# Fitting a helical minibinder to a META domain surface

The binder covers a patch of β-strands and adjoining loops on a META domain-containing protein from an unclassified Mesorhizobium. This surface combines glycines, serines and threonines with an exposed phenylalanine and several charged side chains.

Target sequence: MLKMVTPSTEPTASVVDQLWLVDYIDGIGAIAAPQATFRVSGAGKAGGSGPCNTYFATAKLDGQTIAIRDIGSTYKACAPEVMAEEKALFDALAKAASYRVDAGKLIIVDKDGREILRFSAAS

Starting minibinder, 71 residues: SNLKFYRRFFKEFGKLLKTPEEDAAFEEFFLEVVLNGDYDDDEDMEEVMKELLKEFKKKLKKYLKKLKAAQ

Modelled complex:
Amino acid sequence: MLKMVTPSTEPTASVVDQLWLVDYIDGIGAIAAPQATFRVSGAGKAGGSGPCNTYFATAKLDGQTIAIRDIGSTYKACAPEVMAEEKALFDALAKAASYRVDAGKLIIVDKDGREILRFSAAS
Amino acid sequence: SNLKFYRRFFKEFGKLLKTPEEDAAFEEFFLEVVLNGDYDDDEDMEEVMKELLKEFKKKLKKYLKKLKAAQ
């Protein structure tokens, strides 16, 4: 029986095409429910649920830098606390400067190195 | 850049989405097809938008038919 070696993946490879659940948003704190989602493609597109609206953005990853721009969404109205979560998510994404992956979590930091978003891989 | 195209696309689709089932179908379609799709640099983005709308309407019809059959 071959033993599977868990590879030490490059951060970029483990980040793209993975659906991420948002666990923490700067300005809100820890998120239990409803959880927003985030996915970034290898083609420079990002999107998910915010969690009220479906959203998209452009995303450029270069090494461990990430820049997320041009966020747009559908225009549904949800409960005020859900709308506040969504606004905080979009504000945090727009401040993204770099990222790392640690123990299956995606962590995005701003230009000052402050953690502004944390995600878990959706299984 | 075709950012204005995508924002218009989302705005127009939002007007058509009336139920949670339609919202779920759109999100799945966007994540599967639109976000992960590769486009030629020379492709006409208006034509791409038309094809995506056509494909979404087809997938939505199938999804709603499956929901009715499960009743």

All structures and binding changes here are computational predictions, not experimental observations.

From binder helix 1, Leu3, Tyr6 and Phe10 gather around target Phe56. From helix 2, Phe26 and Phe30 lie against target Thr54, and Asp23 pairs with target Lys76. Binder Leu35, in the following loop, rests on target Arg39, Lys45 and Ala46. Every mutation is in the binder, and each design is built on the running best and compared with it.

## The N-terminus and helix 2

S1D leaves predicted binding about the same. Binder Ser1 has no steady contact to lose, and the mutant cannot be placed confidently on the target, so the aspartate's role is unclear. The starting design remains the running best.

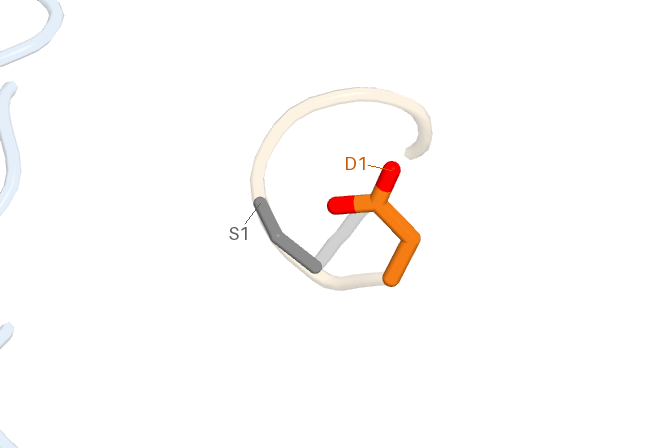
S1D, with no target residue near enough to draw; close-ups show the old side chain in gray, the new one in orange and target residues in blue. In every panel, a dashed line is a polar contact in that particular model; only those that persist from model to model count as bonds in the text.

E27D also comes out level in the prediction and is not kept. Binder Glu27 lies against target Ser49. Aspartate offers the same charge with one methylene less reach, but where it sits in this complex is uncertain.

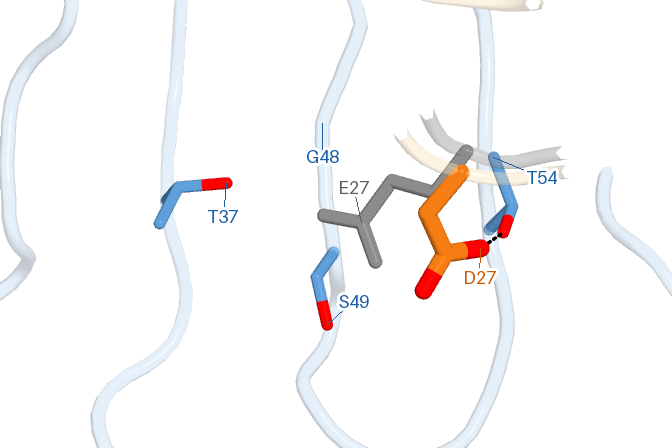
E27D beside target Gly48, Ser49 and Thr54.

## Helix 1 at target Lys45 and Phe56

With Y6W, predicted affinity is essentially unchanged. Binder Tyr6 hydrogen-bonds to target Lys45 and leans on target Phe56. The tryptophan design has no reliable placement to show what the larger ring does, and it is set aside.

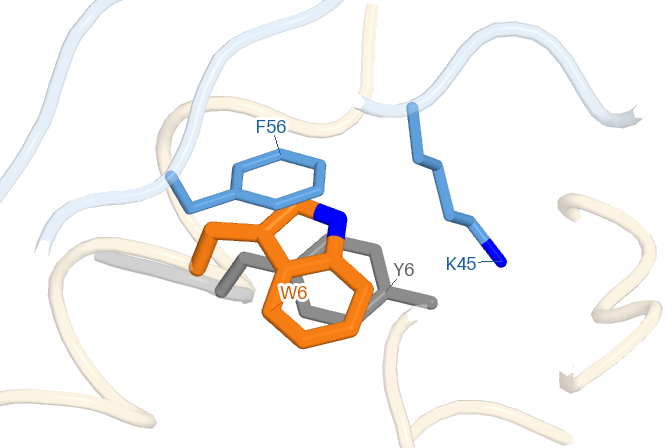
Y6W with target Lys45 and Phe56.

Y6F improves the modelled interface and becomes the running best. Removing the hydroxyl ends the hydrogen bond, but the ring now packs against both target Lys45 and Phe56, and binder Glu27 gains contact with target Thr54. Lysine has a long hydrocarbon stem, so nonpolar packing may be worth more here than a hydrogen bond that competes with water.

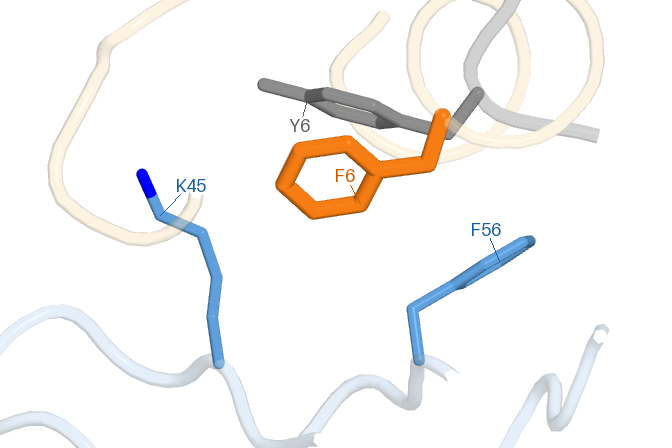
Y6F next to target Lys45 and Phe56.

Predicted affinity falls with F6E. The glutamate forms a salt bridge to target Lys45 and still touches target Phe56, while binder Leu3 and Leu31 pick up target Thr58 and Arg39, respectively. These gains apparently cannot repay the loss of the ring and the cost of partly stripping water from a carboxylate. Binder Phe6 stays.

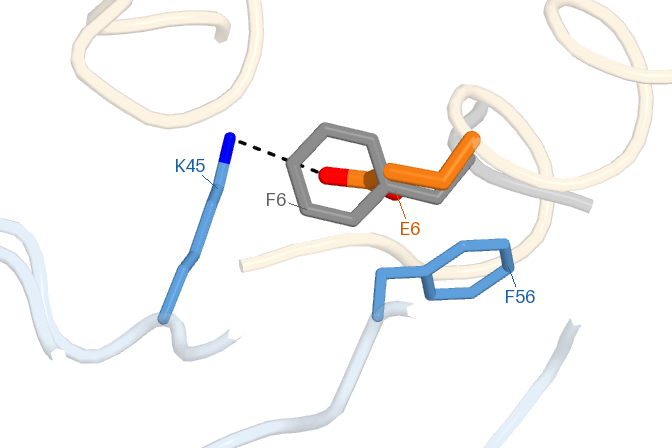
F6E facing target Lys45 and Phe56.

## Along the two contact helices

L31R is strongly disfavored by the calculation. Binder Leu31 covers target Gly47, where the absence of a side chain lets leucine approach the strand closely. The arginine design yields no trustworthy binding geometry, though a long cation would plausibly be a poor fit so near target Arg39.

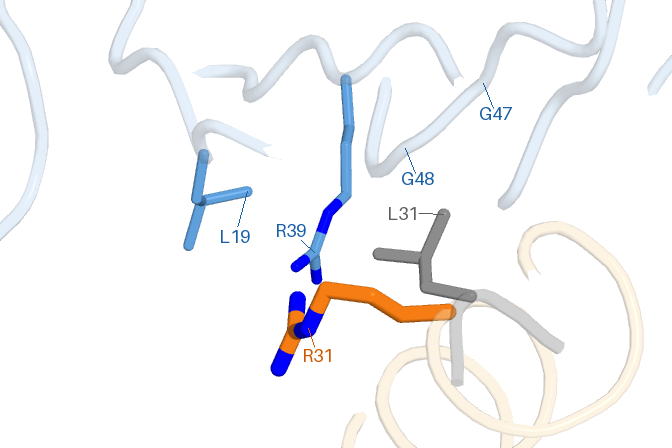
L31R among target Leu19, Arg39, Gly47 and Gly48.

E27D, now on the Y6F background, reduces predicted binding. Glutamate's packing against target Thr54 gives way to a hydrogen bond from aspartate. Holding a charge on a shorter side chain against this uncharged patch may cost more than the bond returns.

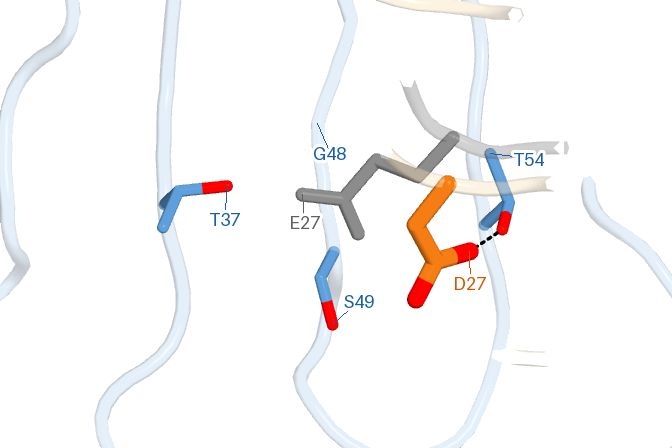
E27D near target Thr37, Ser49 and Thr54.

E27Q makes no appreciable difference to the prediction. Glutamine only grazes target Ser49 and Thr54, whereas glutamate packs against the latter, which suggests that the charge at this position is dispensable. The running best still carries Y6F alone.

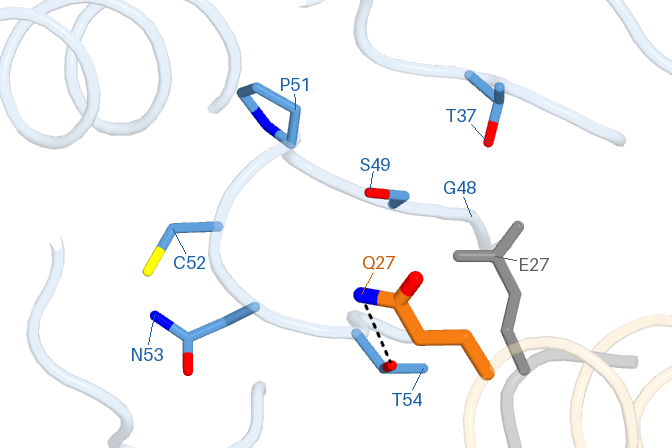
E27Q with target Ser49, Asn53 and Thr54 among its neighbours.

E27D/E32K comes out far behind in the prediction. Beforehand, binder Glu27 rests on target Thr54 and binder Glu32 just brushes target Arg39; afterwards, the binder's placement is uncertain. The new lysine might repel that arginine, but E27D is already unfavorable on this background and E32K is not tested alone.

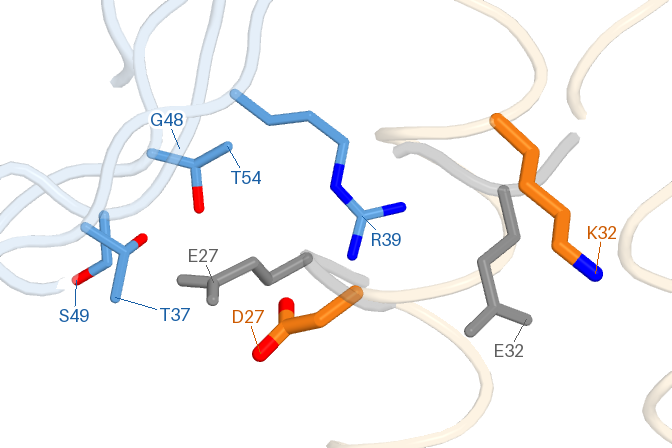
E27D/E32K alongside target Arg39, Ser49 and Thr54.

With F6Q/F10Y, predicted affinity falls sharply. Binder Phe6 packs against target Lys45 and Phe56, while binder Phe10 spans target Thr54, Tyr55, Phe56, Ser73 and Thr74. Both mutations add polarity to this aromatic face, which may spoil its packing. The mutant's geometry is unreliable, however, and neither change can be singled out.

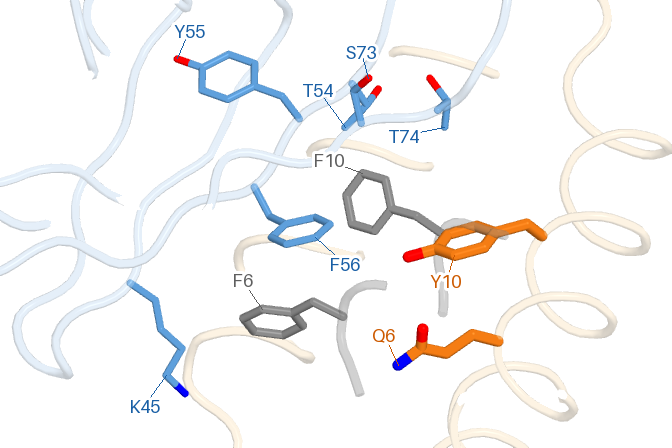
F6Q/F10Y laid onto the earlier design's pose, with target Lys45, Thr54, Tyr55, Phe56, Ser73 and Thr74.

## The loop after helix 2

N36D raises predicted affinity by a large margin and joins Y6F in the running best. Binder Asn36 only skims target Asp17, Ser41 and Lys45. Aspartate, almost identical in size, makes a salt bridge to target Arg39 and a hydrogen bond to target Ser41. It also lies near the like charge of target Asp17, but the attraction appears to outweigh that repulsion.

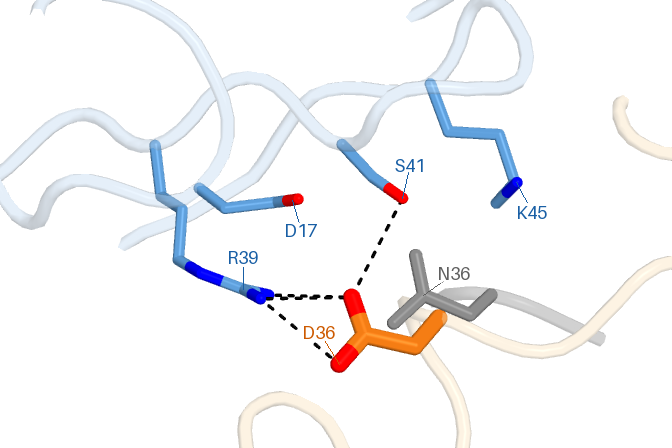
N36D among target Asp17, Arg39, Ser41 and Lys45.

## The early turns of helix 1

The modelled interface deteriorates with L3A. Binder Leu3 reaches target Phe56, Thr58 and Asp70, of which alanine retains only Asp70. A methyl group is probably too small to cover this stretch of surface.

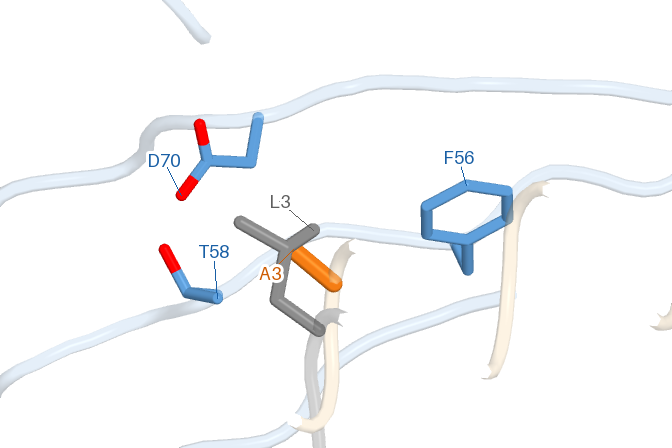
L3A opposite target Phe56, Thr58 and Asp70.

F6E, repeated with N36D present, is again disfavored by the calculation. Glutamate touches target Lys45 and Phe56, as phenylalanine does, and adds a salt bridge to the lysine, while binder Asn2 loses its contact there. On both backgrounds, then, a charge pair seems a poor trade for the aromatic ring.

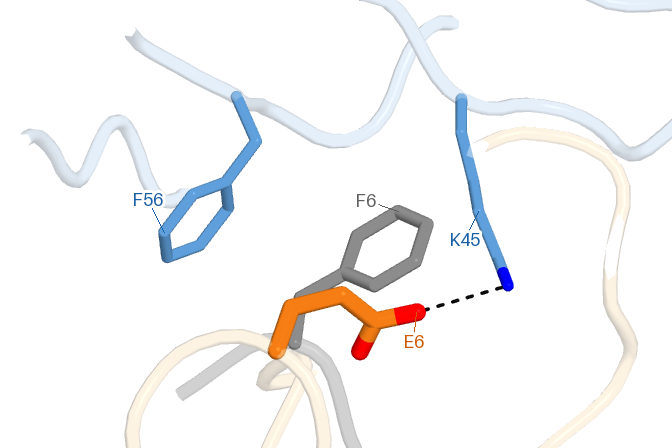
F6E shown with target Lys45 and Phe56.

## Helices 2 and 3

E27N/E47K comes out ahead in the prediction, and both mutations enter the running best. On this background, binder Glu27 packs against target Ser49 and Thr54 and hydrogen-bonds to the threonine; asparagine keeps just the hydrogen bond. Binder position 47, on helix 3, has no steady target contact before or after. A neutral amide may make the bond at a lower desolvation cost, but E47K could act through overall charge or the fold, so the credit belongs to the pair.

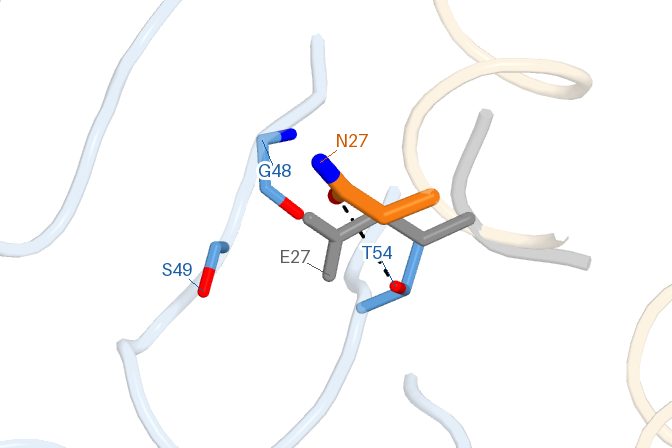
E27N beside target Gly48, Ser49 and Thr54.

## The edges of the interface and beyond

L3A on this new running best greatly reduces predicted binding. Leucine and alanine both touch target Asp70, so the differences appear elsewhere. Binder Leu31 loses target Gly47, and binder Leu35 loses its contact with target Ser41 and its backbone hydrogen bond to target Lys45, while binder Phe10 gains target Gly72. The leucine at position 3 may therefore help seat the whole binder.

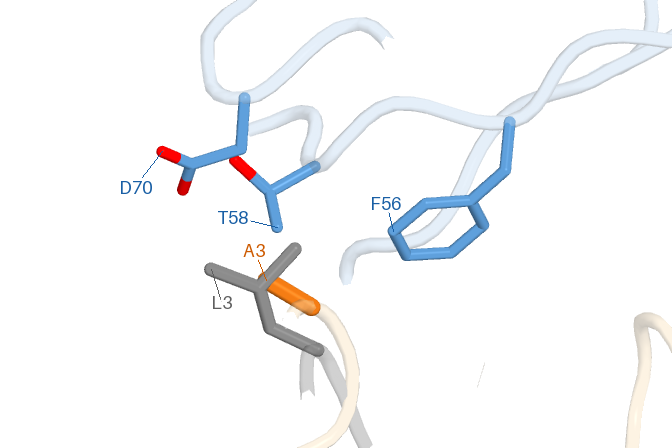
L3A with target Phe56, Thr58 and Asp70.

S1D/V48E falls behind in the prediction. Neither binder position holds a target contact in either form, so the contacts do not explain the loss. S1D alone was neutral on the starting design, which hints at an effect of V48E on helix 3 without establishing it.

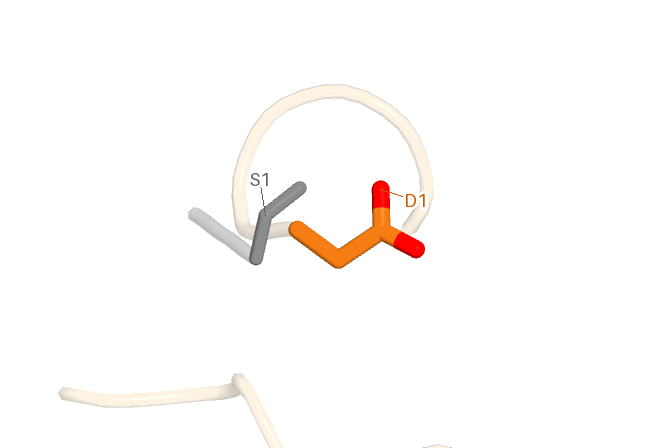
S1D, with no target residue close enough to appear.

With T19N/D23E, the modelled interface deteriorates markedly. Binder loop position 19 makes no steady target contact either way, and binder Glu23 keeps the packing and salt bridge that aspartate has with target Lys76. The contacts offer no explanation, and either mutation could be responsible.

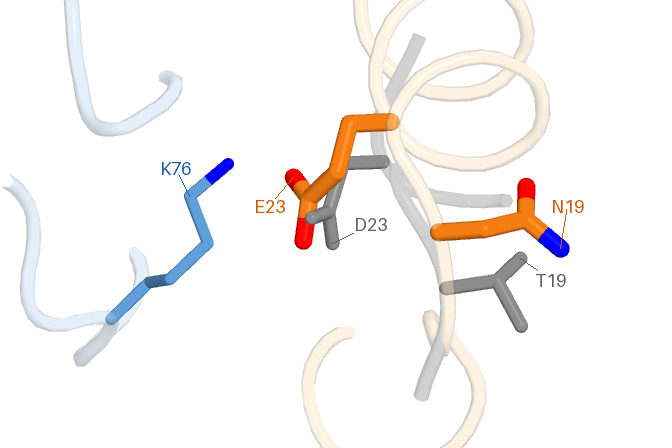
T19N/D23E with target Lys76.

## Helix 2 over the target's glycines

L31N lowers predicted affinity and is not kept. The backbone hydrogen bond to target Arg39 survives, but leucine's packing against target Gly47 and Gly48 disappears. Together with L31R, this suggests that the flat glycine patch is better covered by a nonpolar side chain than by a polar or charged one.

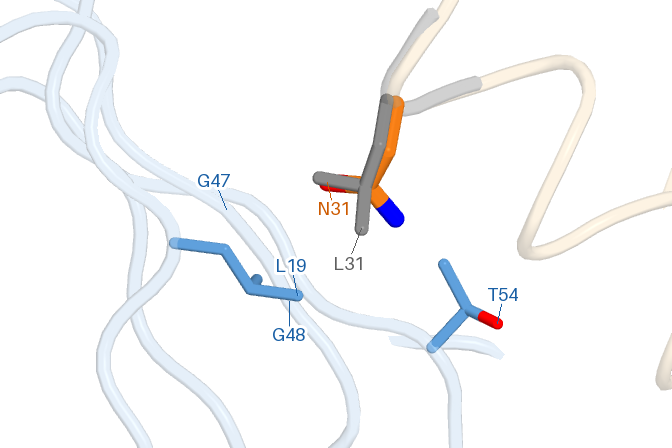
L31N near target Leu19, Gly47, Gly48 and Thr54.

## The interface as a whole

The best design overall carries Y6F/E27N/N36D/E47K. Its predicted binding is greatly improved over the start, and its interface is modelled with confidence.

Final sequence: SNLKFFRRFFKEFGKLLKTPEEDAAFNEFFLEVVLDGDYDDDEDMEKVMKELLKEFKKKLKKYLKKLKAAQ

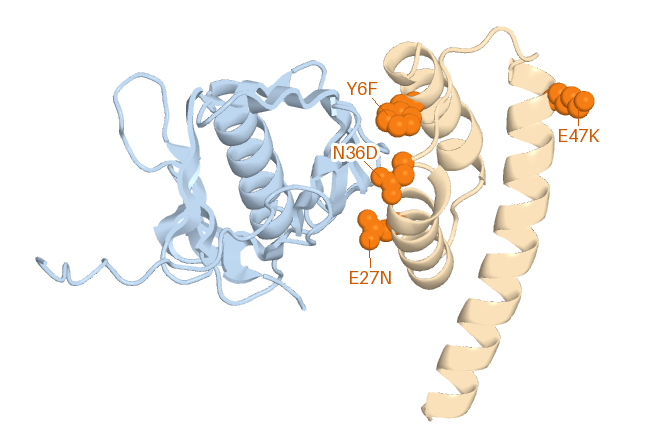
The final complex, with the target in pale blue, the binder in pale orange and the side chains that differ from the start as orange spheres.

The predictions favor an aromatic core over target Thr54 and Phe56, supplied by binder Phe6, Phe10, Phe26 and Phe30. Only position 6 is varied on its own, and there phenylalanine does better than tyrosine, tryptophan or glutamate. Leucine is favored at binder position 3, near target Asp70, and at position 31, over target Gly47 and Gly48. Binder Leu35, never mutated, extends this nonpolar face.

Around that core, the calculation favors aspartate at binder position 36, paired with target Arg39, and retains binder Asp23 opposite target Lys76. Asparagine at binder position 27, hydrogen-bonded to target Thr54, is favored at least in company with E47K.

The predictions argue against shrinking binder Leu3, making position 31 polar or charged, or shortening Glu27 to aspartate. They also advise caution with substitutions away from the contact face. A new salt bridge is favored where it replaces a glancing contact, as at binder position 36, and disfavored where it costs a well-packed ring, as at position 6.